# Side-chain swaps in a nanobody against YlxQ

The target is a YlxQ family RNA-binding protein from Bacillales.

Target sequence: MKVGREKWISLLGLAARARELVSGEELVINDIRRKNVYLVLISADASAATAKKIQDKCQHYDIPYKVGADRFVLGSAIGKAERVVIGVKSKGFAGKISDLMDQ

Starting nanobody, numbered sequentially along the chain: QVQLVESGGGLVRPGGSLRLSCAASGSTSGLFLMGWYRQAPGKQRELVARIFDKGTTEYADSVKGRFTISRDNAKNAVYLQMNSLKPEDTAVYYCNALLLTETGEEYWGQGTQVTVSS

Folding the sequences together gives this model.
Amino acid sequence: MKVGREKWISLLGLAARARELVSGEELVINDIRRKNVYLVLISADASAATAKKIQDKCQHYDIPYKVGADRFVLGSAIGKAERVVIGVKSKGFAGKISDLMDQ
Amino acid sequence: QVQLVESGGGLVRPGGSLRLSCAASGSTSGLFLMGWYRQAPGKQRELVARIFDKGTTEYADSVKGRFTISRDNAKNAVYLQMNSLKPEDTAVYYCNALLLTETGEEYWGQGTQVTVSS
Repeated sequence: MKVGREKWISLLGLAARARELVSGEELVINDIRRKNVYLVLISADASAATAKKIQDKCQHYDIPYKVGADRFVLGSAIGKAERVVIGVKSKGFAGKISDLMDQ
Repeated sequence: QVQLVESGGGLVRPGGSLRLSCAASGSTSGLFLMGWYRQAPGKQRELVARIFDKGTTEYADSVKGRFTISRDNAKNAVYLQMNSLKPEDTAVYYCNALLLTETGEEYWGQGTQVTVSS
């Protein structure tokens, strides 16, 4: 059985190739504080502590976030083994990724 | 398959202007993003400007206020108006297109030379 890849996952990969992503908890938090990201993605399998920490930072700095996929899907999409937290530094990519995730 | 054809490059004096054009042909369904990158000798390819399917634009800091990107969706074409050109703008300019298909596809043009020199 061949399972199609969701479009927002594919677009995340394109954003990575365009160098419009930051990944990893500390680097993403730094860019949240600087308002250098327009969307934060959190893997659905993130620990409760990590998810709350990132979500609280996003809410404080008025940065939207979305939860989806797992750390291995997110990591693979951007050329990493696994990633729990990803920040999107481009408004255009962020808007489209968010729209596709809401479908 | 998508083919990107750039035109409009050339030699211009500092302070001059050029307008680059890029047309996409072929299977352009799902065309999401078009833009321009440039590469000077010995340097990495860098973003210059891009425009999304809904019209949002993004520019490199070094070209803000001098360059304007626009898009003609009916023609699947993108244009880069380059004003107040400087020697550091000298590079090969590449058209780039991203198609948001199920797999995501990226295409590049062959490049057009822009030279800004006295």

All structures and binding changes described here are computed predictions, not laboratory measurements.

## F52V and G104D

The nanobody's Phe52, in CDR2, rests against target Gly92 and Phe93, while Gly104 in CDR3 grazes target Ser10 and Leu14. The variant ranks worse than the starting design and has no reliable pose. Valine may be too short to replace the ring, though the added charge could also contribute.

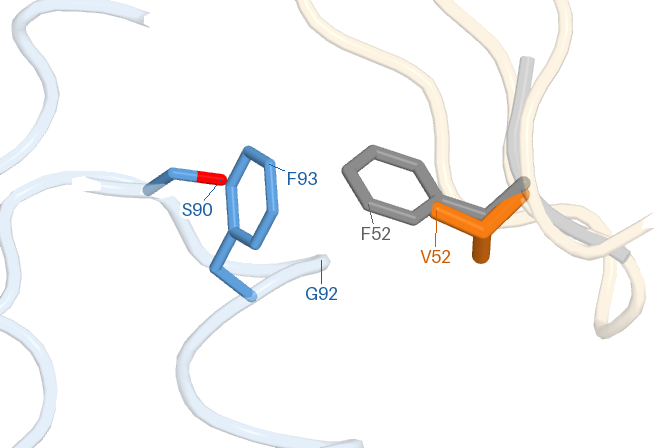
F52V beside target Ser90, Gly92 and Phe93, with the old side chain gray, the new one orange and target residues blue. Each close-up shows one of several predicted models, with close polar atoms joined by dashes; only those that persist from model to model count as bonds in the text.

## F32Y and F52V

F52V is now paired with a swap at CDR1's Phe32, which packs against target Leu11, Phe93 and Lys96. Computed binding goes down sharply, and the model cannot place the nanobody with confidence. Both swaps alter rings that meet target Phe93, suggesting a sensitive patch.

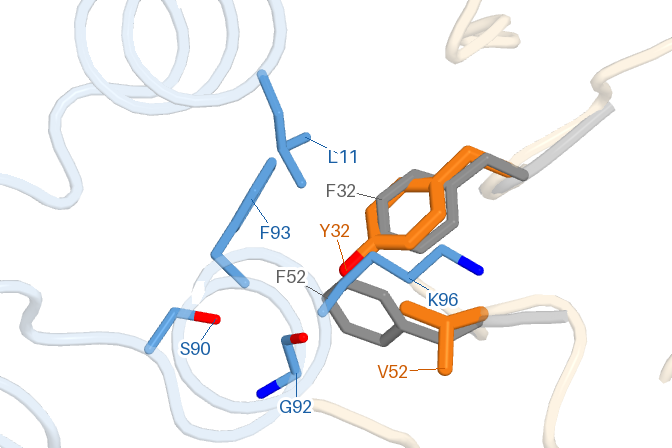
F32Y and F52V, overlaid on the earlier pose, with target Leu11, Ser90, Gly92, Phe93 and Lys96.

## F32Y, E58F and E106A

Besides Phe32, this variant changes CDR2's Glu58, which hydrogen-bonds to target Ser90 and the backbone of Lys91 and Gly92, and CDR3's Glu106, which brushes target Arg17. The modelled interface deteriorates greatly, leaving no trustworthy pose. A phenylalanine side chain cannot accept Glu58's hydrogen bonds, one of several possible causes.

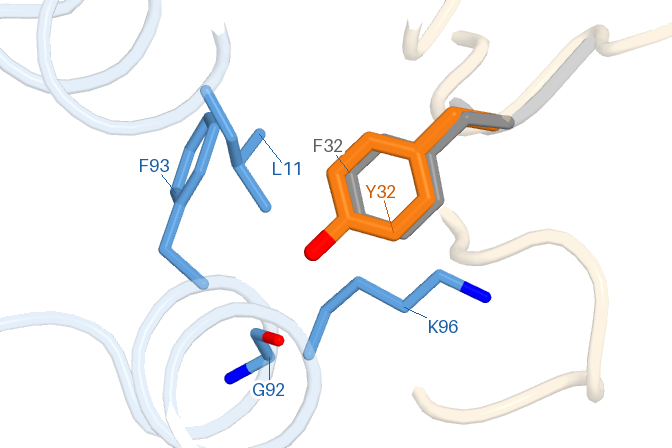
F32Y, overlaid on the earlier pose, with target Leu11, Gly92, Phe93 and Lys96.

## F32Y, E58Q and E102F

F32Y comes here with an amide in place of Glu58's carboxylate and a ring in place of Glu102, whose CDR3 backbone hydrogen-bonds to target Ser10. The variant ranks far worse, its placement uncertain. Tyrosine's hydroxyl may suit the largely nonpolar site around position 32 poorly, but that swap is never tested alone.

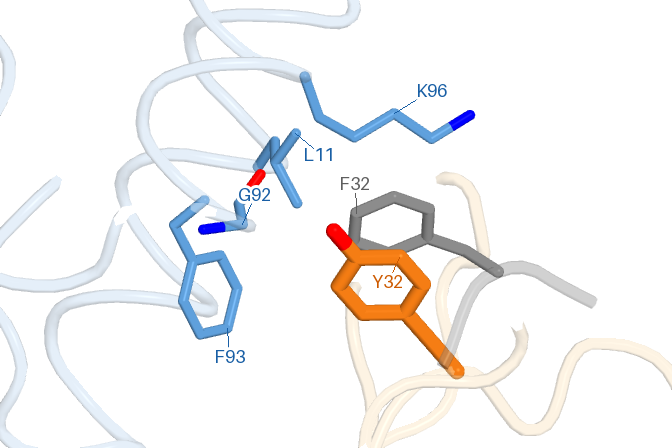
F32Y with target Leu11, Gly92, Phe93 and Lys96.

## F32E, G104D and E105I

Acids replace the well-packed Phe32 and the peripheral Gly104, and isoleucine replaces CDR3's Glu105, which skims target Leu14. The combination is predicted to be damaging, and no dependable pose emerges. Burying a carboxylate against target Leu11 and Phe93 would plausibly be costly.

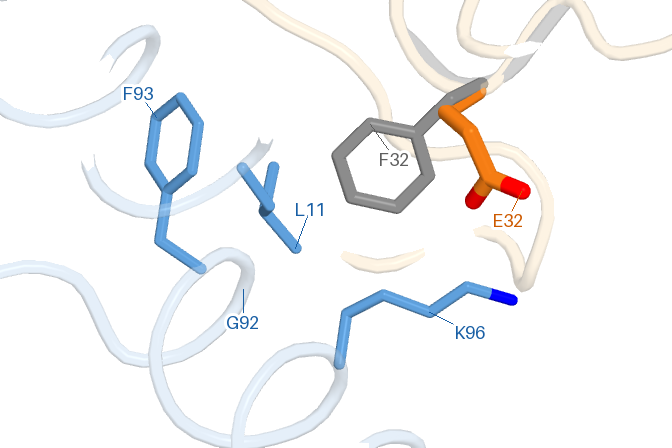
F32E, overlaid on the earlier pose, with target Leu11, Gly92, Phe93 and Lys96.

## E102Q and E106M

Two CDR3 acids become neutral: Glu102, with its backbone bond to target Ser10, and Glu106, at the edge of target Arg17. Computed binding goes up, and this variant becomes the working design.

Gln102 keeps the bond, which needs no particular side chain. Met106 packs against target Arg17 and Ala18, probably because its flexible, nonpolar chain can lie along arginine's hydrocarbon stem. That packing is the likelier source of the gain, although the swaps are not separated.

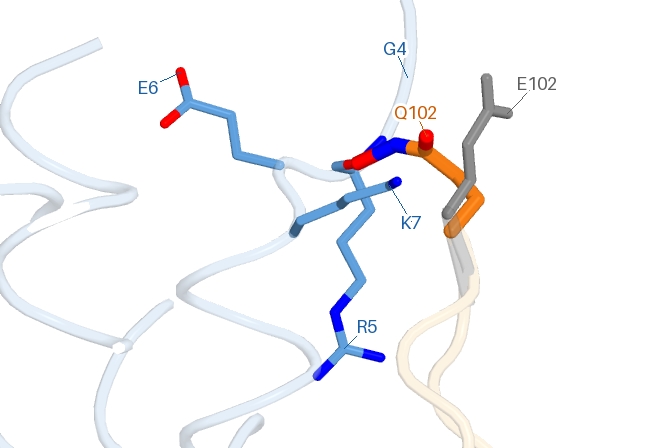
E102Q with target Gly4, Arg5, Glu6 and Lys7.

## F32E, G104F and E105Y

Phe32 again gives up its packing site to glutamate, while rings replace Gly104 and Glu105, both in slight contact with target Leu14. The variant ranks far below the working design and lacks a credible pose. Losing the Phe32 ring is a reasonable suspect, as is crowding at position 104.

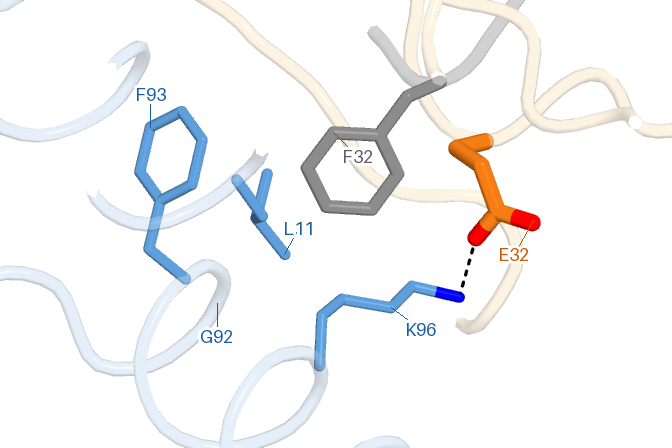
F32E with target Leu11, Gly92, Phe93 and Lys96.

## E58L and L100I

Leucine replaces the hydrogen-bonding Glu58, and the nanobody's Leu100, a CDR3 residue lying against target Leu11, becomes isoleucine. Computed binding drops steeply, and the pose is unresolved. E58L is the more drastic chemical change, probably leaving polar groups on target residues 90–92 without a partner.

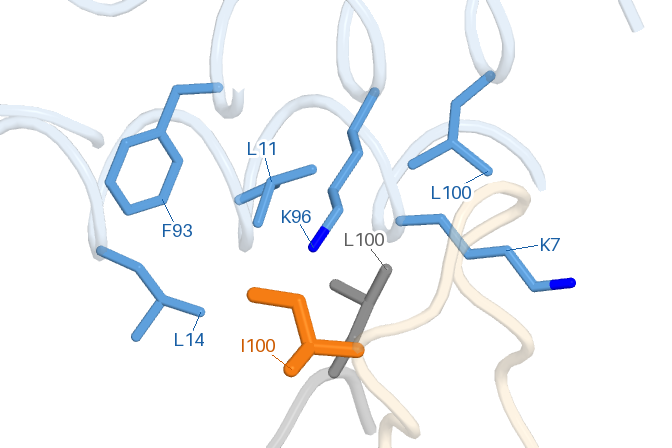
L100I with target Lys7, Leu11, Leu14, Phe93, Lys96 and Leu100.

## R50K and L99F

CDR2's Arg50 both packs against target Glu20 and forms a salt bridge with it; CDR3's Leu99 only grazes target Leu14. The pair is predicted to be severely damaging.

Lys50 retains the salt bridge but loses the packing, Phe99 remains marginal, and the nanobody's Glu58 now leans on target Ser90. Arginine's broad, flat tip may supply a fit that charge alone cannot, although L99F could share the blame.

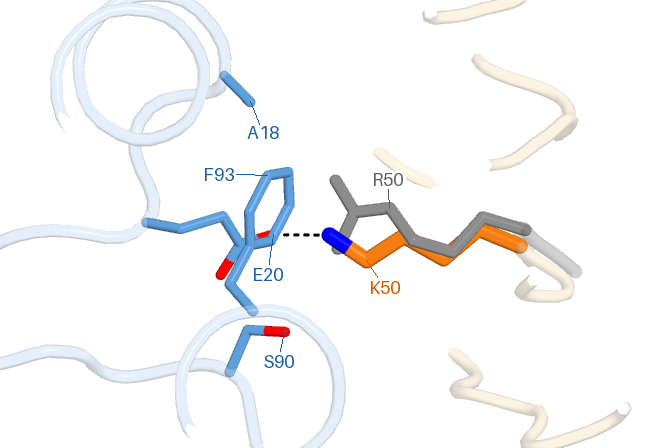
R50K with target Ala18, Glu20, Ser90 and Phe93.

## E58W, L98V and G104Y

This variant enlarges Glu58, the partner of target residues 90–92, and the lightly touching Gly104. It also shortens CDR3's Leu98, which sits on target Leu14 and Phe93. It ranks worse.

The nanobody adopts a different pose, with Trp58 on target Phe72 and Val98 on target Val73. Tyr104 packs against target Ile9, Ser76 and Ala77 and hydrogen-bonds to Ser10, Val73 and Ser76. These new contacts apparently do not make up for the original arrangement.

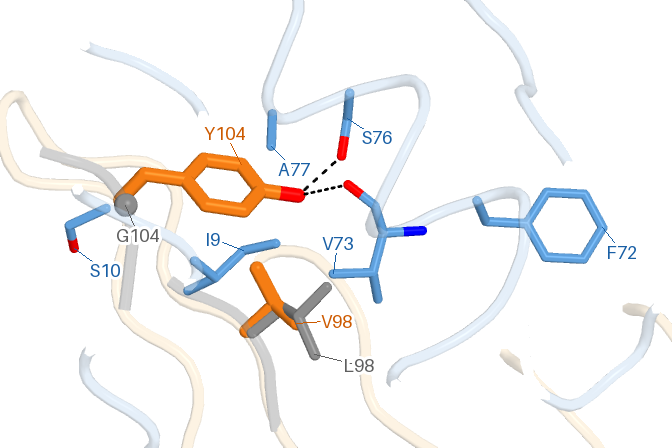
G104Y and L98V, with the earlier binder overlaid on the variant's pose, near target Ile9, Ser10, Phe72, Val73, Ser76 and Ala77.

## F52S and M106Q

Polar residues replace the nanobody's Phe52, on target Gly92 and Phe93, and Met106, on target Arg17 and Ala18. The modelled interface deteriorates markedly.

Neither new residue holds a steady contact. The nanobody's Arg50 stops packing on target Glu20 and hydrogen-bonds to Ser90, while its Glu58 settles against target Ser90 and Lys91. The loss of two nonpolar contacts probably outweighs these adjustments.

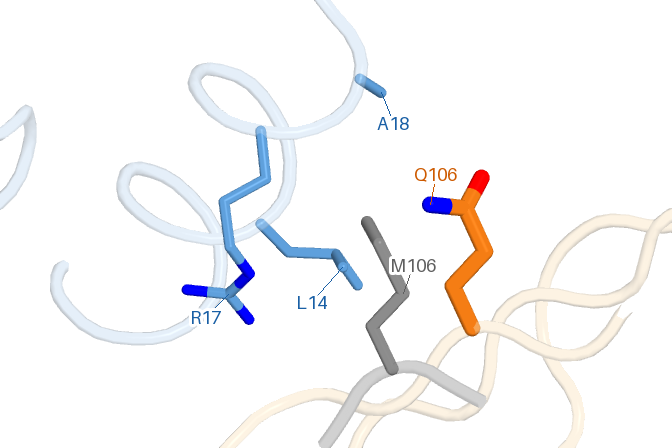
M106Q with target Leu14, Arg17 and Ala18.

## L33W, T103S and G104F

CDR1's Leu33 packs against target Phe93, and CDR3's Thr103 and Gly104 both brush target Ser10. With these swaps, computed binding goes down a long way and no convincing pose remains. The two added rings may be too bulky, but their effects cannot be told apart.

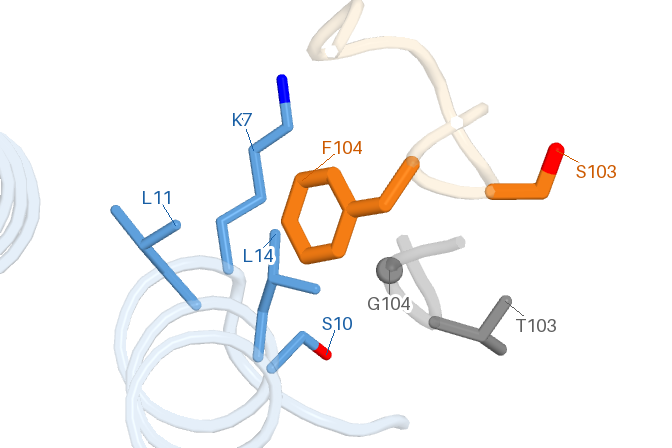
G104F and T103S with target Lys7, Ser10, Leu11 and Leu14.

## F52Y and M106E

The nanobody's Phe52, against target Gly92 and Phe93, gains a hydroxyl, and Met106, against target Arg17 and Ala18, reverts to glutamate. The variant ranks worse.

Tyr52 preserves the ring's packing and adds a hydrogen bond to target Ser90, whereas Glu106 hardly reaches target Arg17. Lost methionine packing is the likelier explanation, and an acid near an arginine evidently need not form a salt bridge.

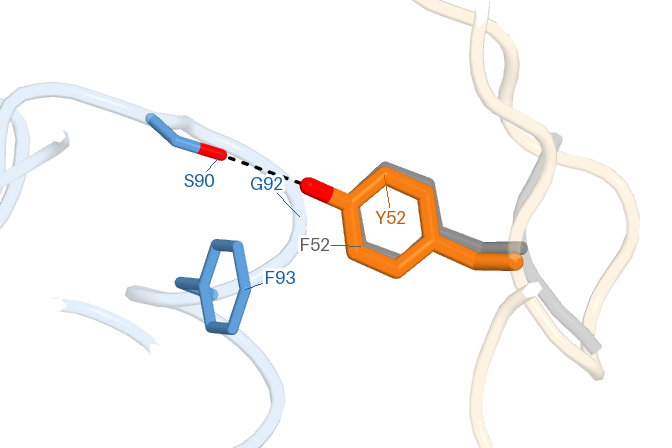
F52Y with target Ser90, Gly92 and Phe93.

## L100I, T103E and E105Y

These CDR3 swaps alter the nanobody's Leu100, on target Leu11, along with Thr103 and Glu105, which skim target Ser10 and Leu14 respectively. The modelled interface improves, and all three join the working design.

Ile100 reaches target Lys7 and Lys96 as well as Leu11, and CDR2's Lys54 gains a salt bridge to target Asp99. Glu103 and Tyr105 stay peripheral. Broader packing may help, though no single swap can take the credit. The result also suggests that the earlier losses involving L100I and E105Y came from their companion swaps.

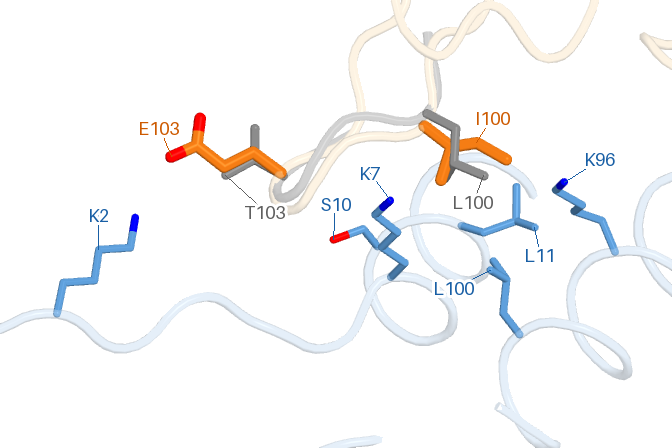
L100I and T103E with target Lys2, Lys7, Ser10, Leu11, Lys96 and Leu100.

## E58D, T101D and Y105F

Glu58, bonded to target residues 90–92, is shortened by one carbon. In CDR3, Thr101, just touching target Lys7 and Ser10, becomes acidic, and Tyr105, near target Leu14, loses its hydroxyl. Computed binding falls substantially.

Asp58 loses the hydrogen bonds and merely grazes target Ser90, while Asp101 and Phe105 make only slight contact. The backbone bond from framework Arg45 to target Arg19 also disappears. Position 58 seems to need reach as well as charge.

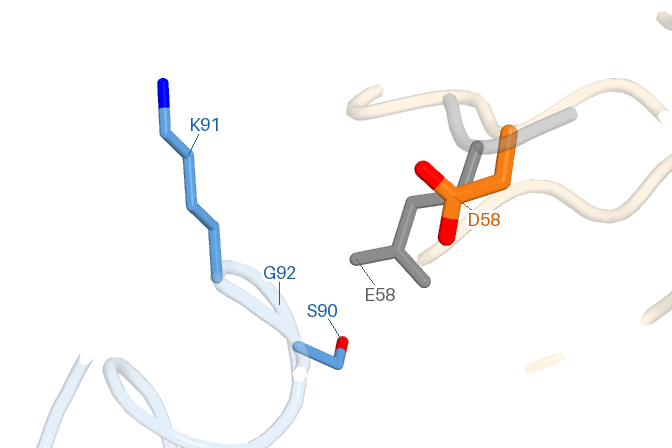
E58D with target Ser90, Lys91 and Gly92.

## T28I and L98M

CDR1's Thr28 has no steady contact with the target, whereas the nanobody's Leu98 packs on target Leu14 and Phe93. The swaps are predicted to be advantageous, and both are kept.

Ile28 still makes no lasting contact. Met98 holds both of leucine's partners, and the nanobody's Met106 now packs on target Leu14. A more flexible chain at 98 may let the two methionines settle around that leucine, though a contribution from T28I cannot be excluded.

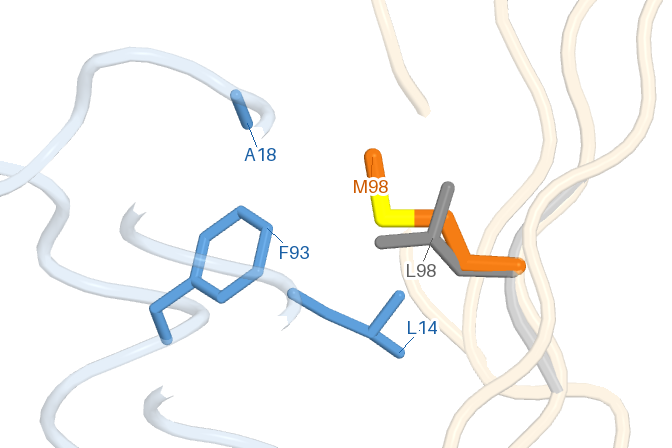
L98M with target Leu14, Ala18 and Phe93.

## The final design and what the target favors

The best design carries T28I, L98M, L100I, E102Q, T103E, E105Y and E106M. It ranks far better than the start, and its interface is predicted with confidence.

Final sequence: QVQLVESGGGLVRPGGSLRLSCAASGSISGLFLMGWYRQAPGKQRELVARIFDKGTTEYADSVKGRFTISRDNAKNAVYLQMNSLKPEDTAVYYCNAMLITQEGYMYWGQGTQVTVSS

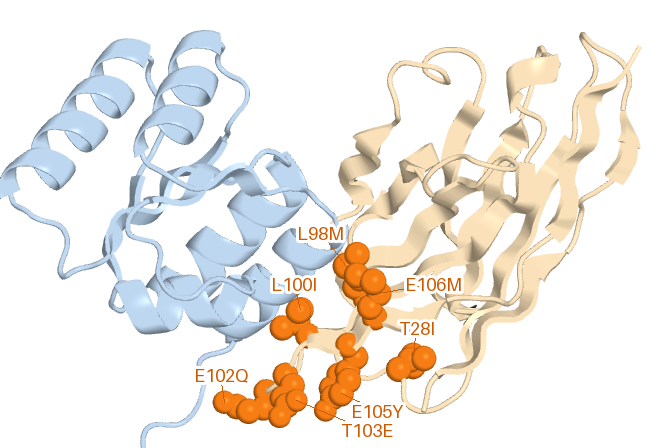
The final complex, with the target pale blue, the nanobody pale orange and side chains that differ from the start as orange spheres.

The predictions favor nonpolar cover for the target's helical face. Target Phe93 is met by the nanobody's Phe32, Leu33, Phe52 and Met98. Nanobody Ile100 lies on target Lys7 and Leu11, and Met106 on target Leu14 and Arg17. Rings appear suited to positions 32 and 52, and aliphatic chains or methionine to 33, 98, 100 and 106.

Around this patch, the models favor polar partners of the right length and shape: nanobody Arg50 for target Glu20, and Glu58 for target Ser90 and the adjoining backbone, despite Glu58's nearness to the like-charged Glu20. Nanobody Asp53 and Lys54 pair with target Lys96 and Asp99. The backbones of nanobody Gln102 and Arg45 bond to target Ser10 and Arg19, and framework Gln44 also rests on that arginine.

The predictions argue against replacing Phe32, Glu58 or Gly104, shrinking Phe52, or making position 106 polar. Every such variant ranks worse, as do those with lysine at 50 or tryptophan at 33, although each also carries other swaps.